Client: The target is the Type VII secretion system protein EssD-like domain-containing protein from Gammaproteobacteria.

Target sequence: MTGCPNSIKYGELDHLGRPTGVHATLDKGHINMGTHANPDIQPPGFITGKCSNRARGHLLGRQLGGSGDDVRNLVTLQQRPANTPVMSGVEGRIRKALEQGEVVEMSSIPIYKGPSRIPAGITMKAEGSGGFFEYVTVLNPPGI

Starting antibody Fv: VH: QITLKESGPTLVKPTQTLTLTCTFSGFVPLPYTRLGSWIRQPPGKALEWLASIWTNDNKDYNPSLKSRLTVTKDTSKNQVVLTMTNMDPVDTATYYCARMGRTGLAYWGQGTLVTVSS VL: DIQMTQSPSSLSTSVGDRVTITCRASQDIDVYLAWYQQKPGKAPKLLIYDADKLQSGVASRFSGSGSGTDFTFTISSLQPEDVATYFCQQAEDDLLTFGQGTKLEIK

Backbone model:
């Protein structure tokens, strides 16, 4: 099933308006089917400017088919190191499994401490049909 | 049918405070998006962004004018309000409210010319 | 603060000609650039968003390209109704900075 849009499930925002996670079944048809982060979205806790070390981070990356237009797919991450290279590295390894013909089942779940607007970490799990496996929590500590 | 309309005085005297209201309709604001932006254009000159307000009440201001600008919203009335202090004849311009689509401002009001003179 | 520099400031050319306008950002803005057309007495009209994406309802003779700091707007074949001032605008840092504009006229 190549690039089927209904294979990506965005969790609804919680009662504090925070993203709750993304689950997806991916194949090579999803590669590069996503969109750039929409600059008209400020994820919870976002601070403007490159000097802030903040990014509009995709829970499911653009290169894996994740939407940059859906507020449920965007969280505030440290631009470095959480967004790049740590999270982008995980996404790159998933992409390679897709390129090799695996179907990958994955989730990307933000972990919050109390009422914090910014996740303390992102837990990413991916299981491929050909044996690919990834299970990591990307740390996203406050950088201010 | 997204619509925006500017309202407020068209003539102010130097040193006075300008208050403009943008009334909007035709959309339901999404969380964490820009509710509206203010842009001005002196006659025959370039567009100048002034301020934006977000649905979460975050605000961004043109750094060169920040000390003179305040933007607020009243979501119950579908309004965004710009206040600009200490008006001067060089501030004579058409003032627009606008709303972004994706990266660009896809929806504009018709604009209101504000003249600052004695 | 990100500065946007447009070139040229004015341009006079003939119907049917290819028109090229450039916009340079003082910092890397990725693809977060828009192009506008403005006719006298009217609000600006969005033509291009995300550097190269055509806004709905905009004629296909308009196009954009570029990323990073250097961007180009093109009218493939100038029509009489394209007489206007054209602006670029960046959105990378939420401060929505405009270029100074390019006035386009027909000879």
């Amino acid at each position: 099933m190549t690039g089927c849009p209904n294979s990506i499930k965005y969790g609804e925002l919680d009662h504090l308006g925070r993203p709750t996670g993304v689950h997806a079944t991916l194949d090579k048809g999803h590669i590069n089917m996503g969109t750039h982060a929409n600059p008209d979205i400020q994820p919870p806790g976002f601070i403007t400017g490159k000097c802030s070390n903040r990014a509009r981070g995709h829970l499911l990356g653009r290169q894996l088919g994740g939407s940059g237009d859906d507020v449920r797919n965007l969280v505030t991450l440290q631009q470095r190191p959480a967004n790049t290279p740590v999270m982008s590295g995980v996404e790159g390894r998933i992409r390679k499994a897709l390129e090799q013909g695996e179907v990958v089942e994955m989730s990307s779940i933000p972990i919050y401490k109390g009422p914090s607007r910014i996740p303390a970490g992102i837990t990413m799990k991916a299981e491929g049909s050909g044996g690919f496996f990834e299970y990591v929590t990307v740390l996203n500590p406050p950088g201010i | 049918q997204i619509t925006l309309k500017e309202s407020g005085p068209t003539l102010v005297k130097p040193t006075q405070t300008l208050t403009l209201t943008c009334t909007f309709s035709g959309f339901v604001p999404l969380p964490y998006t820009r509710l509206g932006s203010w842009i001005r254009q002196p006659p025959g000159k370039a567009l100048e962004w002034l301020a934006s307000i977000w649905t979460n009440d975050n605000k961004d201001y043109n750094p060169s004018l920040k000390s003179r600008l305040t933007v607020t919203k009243d979501t119950s009335k579908n309004q965004v309000v710009l206040t600009m202090t200490n008006m001067d004849p060089v501030d004579t311009a058409t003032y627009y409210c606008a709303r972004m689509g994706r990266t660009g401002l896809a929806y504009w009001g018709q604009g209101t010319l504000v003249t600052v003179s004695s | 603060d990100i500065q946007m520099t447009q070139s040229p400031s004015s341009l006079s050319t003939s119907v049917g000609d290819r028109v090229t306008i450039t916009c340079r950002a003082s910092q890397d803005i990725d693809v977060y650039l828009a192009w506008y057309q403005q006719k006298p007495g009217k609000a600006p009209k969005l033509l291009i968003y995300d550097a190269d994406k055509l806004q709905s309802g905009v004629a296909s003779r308009f196009s954009g390209s570029g990323s990073g700091t250097d961007f180009t707007f093109t009218i493939s074949s100038l029509q009489p109704e394209d007489v206007a001032t054209y602006f670029c605008q960046q959105a990378e840092d939420d401060l929505l900075t405009f270029g100074q504009g390019t006035k386009l006229e027909i000879k």

Consultant: All the structures and binding effects we discuss are computed predictions, not measurements.

Client: Numbering sequentially along each chain, the first mutant is VH N56Q/VL V31I. VH Asn56 grazes target Gln42, and VL Val31 rests against target His36. If I drop it, do I miss a better binder?

Consultant: Yes, it is predicted to bind better, so it becomes the working design. VH Gln56 hydrogen-bonds to target Gln42, probably thanks to its longer reach, while VL Ile31 stays against target His36. Either edit could account for the gain.

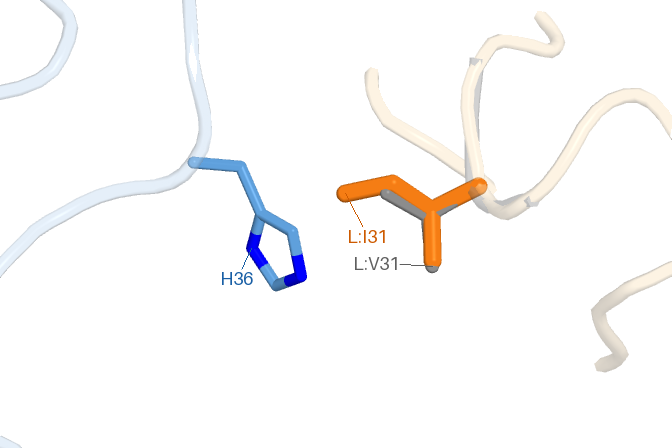
VL V31I beside target His36, with the old side chain gray, the new one orange and the target blue. The close-ups each come from a single predicted structure, whose polar contacts are dashed; a bond that most other predictions lack is treated as absent in the text.

Client: VH Arg102 hydrogen-bonds to the target's His36 backbone, lies against its Asn38 and forms a salt bridge with its Asp69. Would switching to VH R102E improve our hit?

Consultant: No, it is a large predicted setback. No reliable pose emerges, but putting a negative charge near target Asp69 plausibly turns attraction into repulsion.

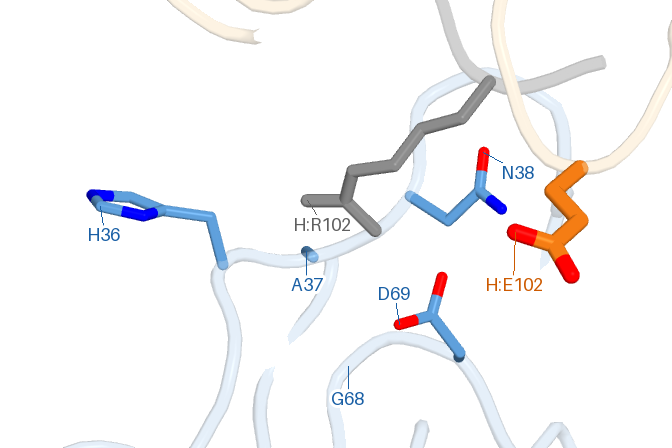
VH R102E laid onto the earlier design's pose, with target His36, Asn38 and Asp69.

Client: VL Glu92 only brushes target Lys50 and Arg56. Is VL E92Y going to bind worse?

Consultant: No, about equally in the predictions, and the working design stands. The tyrosine merely skims target Arg56, suggesting that this peripheral position contributes little.

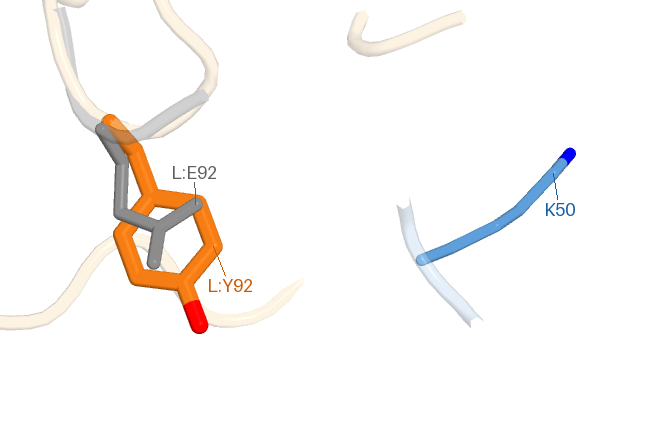
VL E92Y with target Lys50.

Client: Characterise the effect of VH P29I/L30K/P31L. None of the original residues, all in CDR-H1, holds a lasting contact with the target.

Consultant: Favourable: predicted binding improves, and all three edits join the working design. The new residues make no lasting contact either, although VH Asp60 now leans on target Thr48. Replacing rigid prolines may let the loop settle differently, but the contacts don't establish a cause.

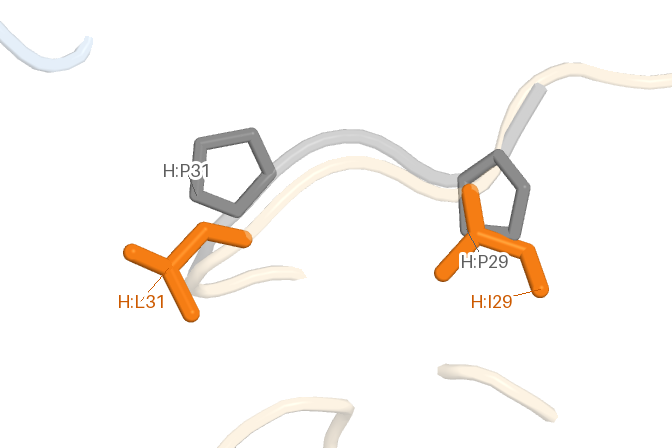
VH P29I/P31L, with no target residue near enough to draw.

Client: What's the binding outcome of VH Y32R/VL I31W/VL E92I? VH Tyr32 nestles against the target's Gly17, Pro44 and Val71, hydrogen-bonds to its Gly17 backbone and pairs backbone to backbone with its Gln42. VL Ile31 meets target His36, and VL Glu92 grazes target Arg56.

Consultant: A large predicted reduction. VH Arg32 engages target Gln42, Pro43 and Pro44 but loses target Gly17 and Val71. The VL replacements keep the same partners, while VH Asp60 and VL Ala91 lose packing. Removing the aromatic ring is a likely cause, though this mutant doesn't isolate it.

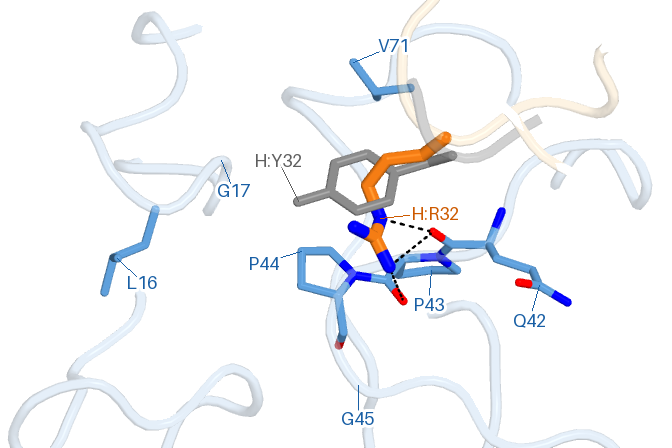
VH Y32R with target Gly17, Gln42, Pro43, Pro44 and Val71.

Client: VL Asp94 hydrogen-bonds to target Gln42 and Thr48 and pairs with the charge of target Arg56. I'm tempted to drop VL D94W. Would I miss a better binder?

Consultant: No, drop it; predicted binding declines sharply. Tryptophan rests on target Thr48 and makes none of those polar bonds. A bulky ring seems ill suited to this polar patch.

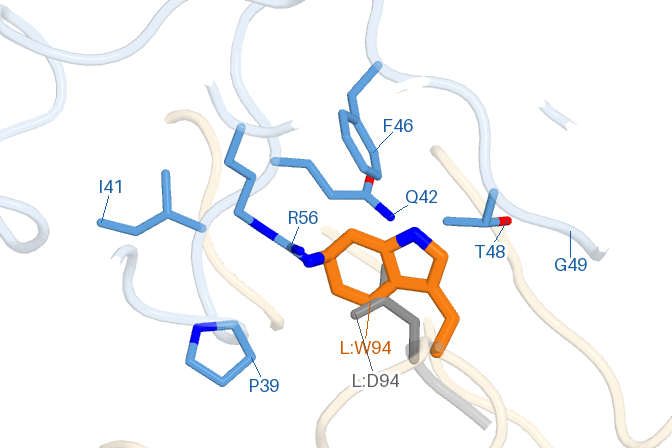
VL D94W with target Gln42, Thr48 and Arg56.

Client: Would swapping the working design for VH W54K/VH R102H/VL D94W help? VH Trp54 lies across target Asp40, Ile41 and Gln42. VH Arg102 holds target His36, Asn38 and Asp69, and VL Asp94 holds target Gln42, Thr48 and Arg56.

Consultant: No, it is a major computed setback, with no trustworthy pose to read contacts from. VL D94W is already damaging alone, so we can't tell what the other edits cost.

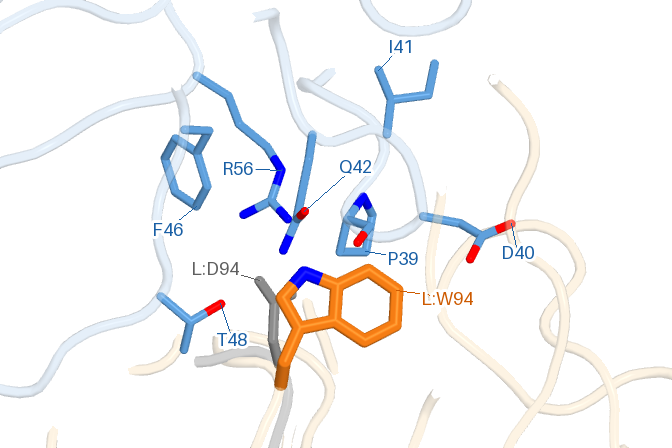
VL D94W, with the mutant laid onto the earlier design's pose, near target Gln42, Thr48 and Arg56.

Client: VH Gly101, in CDR-H3, has only glancing contact with target Asn38 and Asp40. Will VH G101F bind worse?

Consultant: No, it is predicted to bind better, and it enters the working design. VH Phe101 has no persistent target contact. VH Thr103 gains packing against target Pro39, while VH Gln56 loses its bond to target Gln42. Replacing flexible glycine may steady the loop, but that is conjecture.

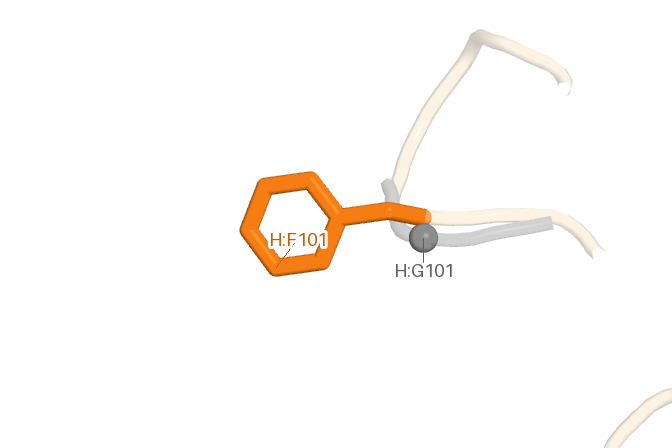
VH G101F, with no target residue close enough to show.

Client: How would you characterise VH R102L? It replaces the arginine contacting target His36, Asn38 and Asp69.

Consultant: Strongly unfavourable: modelled binding suffers badly. Leucine only brushes target Asn38 and Asp40, with neither the hydrogen bond nor the salt bridge. Since a neutral residue also costs so much, arginine's own interactions appear to matter.

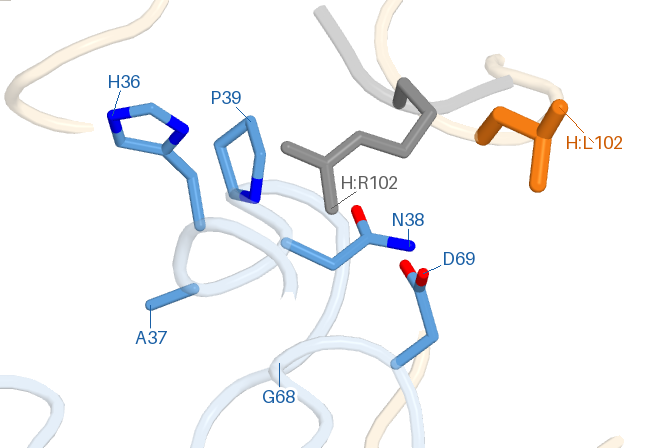
VH R102L with target His36, Asn38 and Asp69.

Client: What's the outcome of VH Y32N/VH R102T/VL L95Q? The tyrosine contacts target Gly17, Gln42, Pro44 and Val71, the arginine has the partners just named, and VL Leu95 sits against target Thr48.

Consultant: A steep reduction in predicted binding. The pose is too uncertain to describe. Losing both large VH side chains could explain it, leaving the effect of VL L95Q unknown.

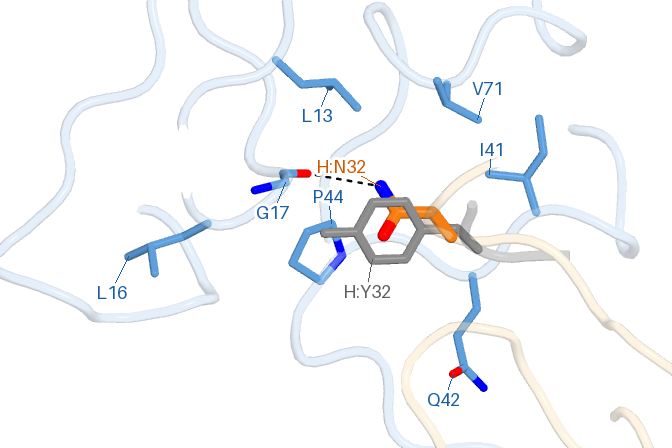
VH Y32N with target Gly17, Gln42, Pro44 and Val71.

Client: Would skipping VH N58Y/VH R102K/VL Y32F mean missing a better binder? Besides that same arginine, it changes VH Asn58, which hydrogen-bonds to target Gln42, and VL Tyr32, which bonds to the target's Ala37 backbone and rests on its Pro39.

Consultant: No, skip it; expected binding falls a long way. VH Lys102 keeps only the salt bridge to target Asp69. VH Tyr58 bonds to target Arg117 instead, and VL Phe32 meets target His36 and Pro39 but has no hydroxyl for the backbone bond. VH Asp60 also loses its contacts. The missing hydrogen bonds probably add up, but no single edit can be blamed.

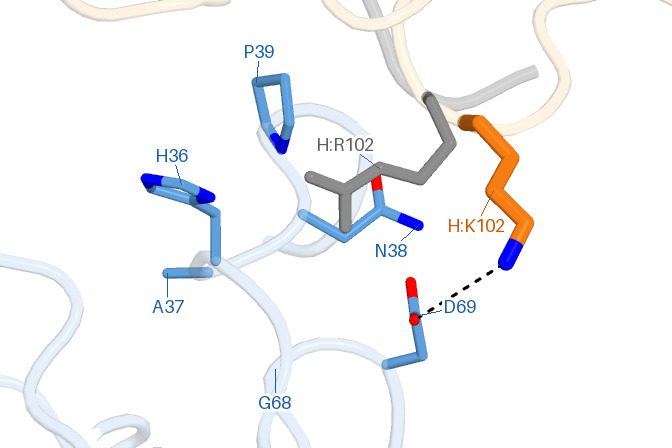
VH R102K with target His36, Asn38 and Asp69.

Client: Would VH Y32G improve our hit? It removes the side chain lying against target Gly17, Pro44 and Val71.

Consultant: No, the prediction is a severe setback. Glycine retains only the backbone pairing with target Gln42, and VH Arg34 ends up near the like-charged target Arg56. As a lone edit, it suggests that the tyrosine side chain is an anchor.

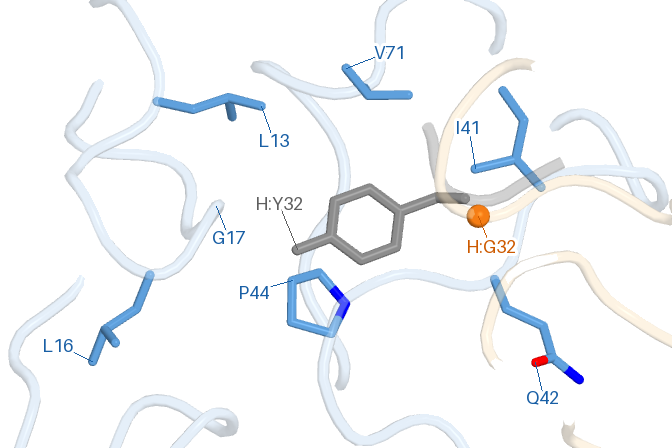
VH Y32G with target Gly17, Gln42, Pro44 and Val71.

Client: VL Asp30 skims target His36, while VL Asp94 bonds to target Gln42 and Arg56. Is VL D30S/D94T going to bind worse?

Consultant: Yes, worse by prediction. VL Ser30 has no stable contact, and VL Thr94 simply leans on target Thr48. Threonine may be too short to reach the polar partners, though VL D30S could contribute.

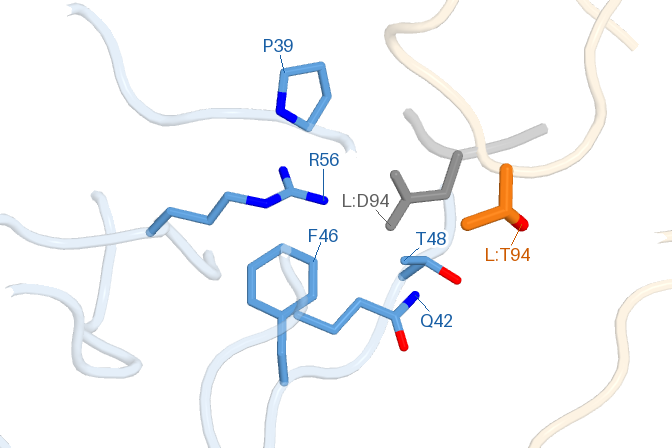
VL D94T with target Gln42, Thr48 and Arg56.

Client: Characterise VL D94N, which neutralises that aspartate facing target Gln42 and Arg56.

Consultant: Neutral: predicted binding is essentially unaltered, so the working design stays. Asparagine hydrogen-bonds to target Gln42 and Arg56 and, through its backbone, to target Thr48, although VH Asn58 and VH Asp60 lose hydrogen bonds. Shape and hydrogen bonding seem to matter more here than charge.

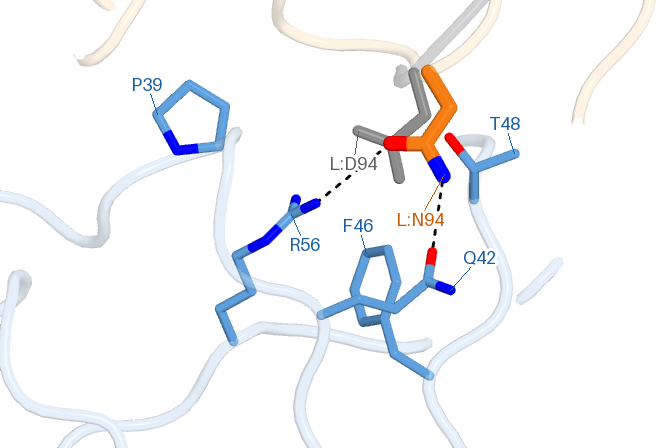
VL D94N with target Gln42, Thr48 and Arg56.

Client: What's the binding outcome of VH Y32M/W54H? The tyrosine's ring covers target Gly17, Pro44 and Val71, and the tryptophan spans target Asp40 to Gln42.

Consultant: A large computed reduction. VH Met32 still reaches target Pro44 and Val71 but loses target Gly17, while VH His54 engages only target Gln42. Reduced aromatic coverage is a plausible reason, though the edits can't be separated.

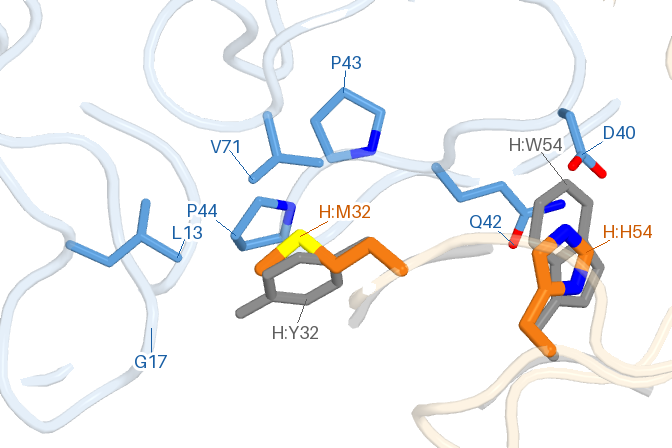
VH Y32M/W54H with target Gly17, Asp40, Gln42, Pro44 and Val71.

Client: Which design comes out best overall?

Consultant: The one carrying VH P29I/L30K/P31L/N56Q/G101F and VL V31I. It is predicted to bind far better than the start, with a confidently modelled interface.

Its sequence: VH: QITLKESGPTLVKPTQTLTLTCTFSGFVIKLYTRLGSWIRQPPGKALEWLASIWTQDNKDYNPSLKSRLTVTKDTSKNQVVLTMTNMDPVDTATYYCARMFRTGLAYWGQGTLVTVSS VL: DIQMTQSPSSLSTSVGDRVTITCRASQDIDIYLAWYQQKPGKAPKLLIYDADKLQSGVASRFSGSGSGTDFTFTISSLQPEDVATYFCQQAEDDLLTFGQGTKLEIK

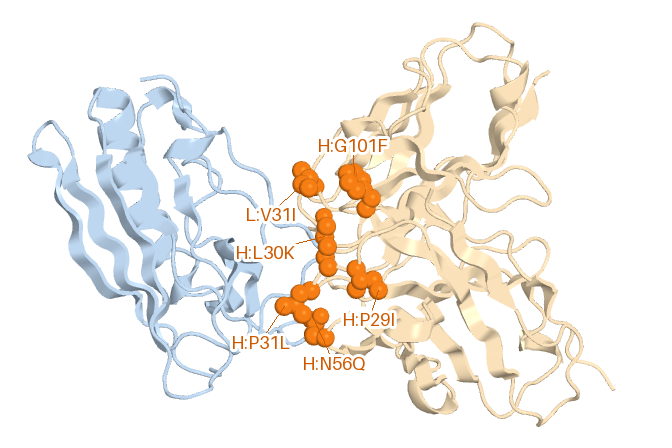
The whole final complex, with the target pale blue, the binder pale orange and side chains that differ from the start as orange spheres.

Client: So what does this target want from a binder?

Consultant: The predictions favour a grip on the target's loop from His36 to Thr48. Single edits support three positions most clearly: tyrosine at VH 32 against target Gly17, Pro44 and Val71; arginine at VH 102 linking the target's His36 backbone and Asp69; and a compact hydrogen-bonding residue, aspartate or asparagine, at VL 94 beside target Gln42 and Arg56.

The modelled contacts also suggest keeping VH Arg34's positive charge at target Asp40, VH Trp54's broad ring across the loop, VL Tyr32 on target Ala37 and Pro39, and polar VH Asn58 and VH Asp60 near target Gln42, though none is tested alone.

The predicted gains come from conservative edits at the rim and from loop positions beside the anchors that scarcely meet the target. Avoid stripping the ring from VH 32, putting an acidic or hydrophobic residue at VH 102, or crowding VL 94 with a bulky aromatic.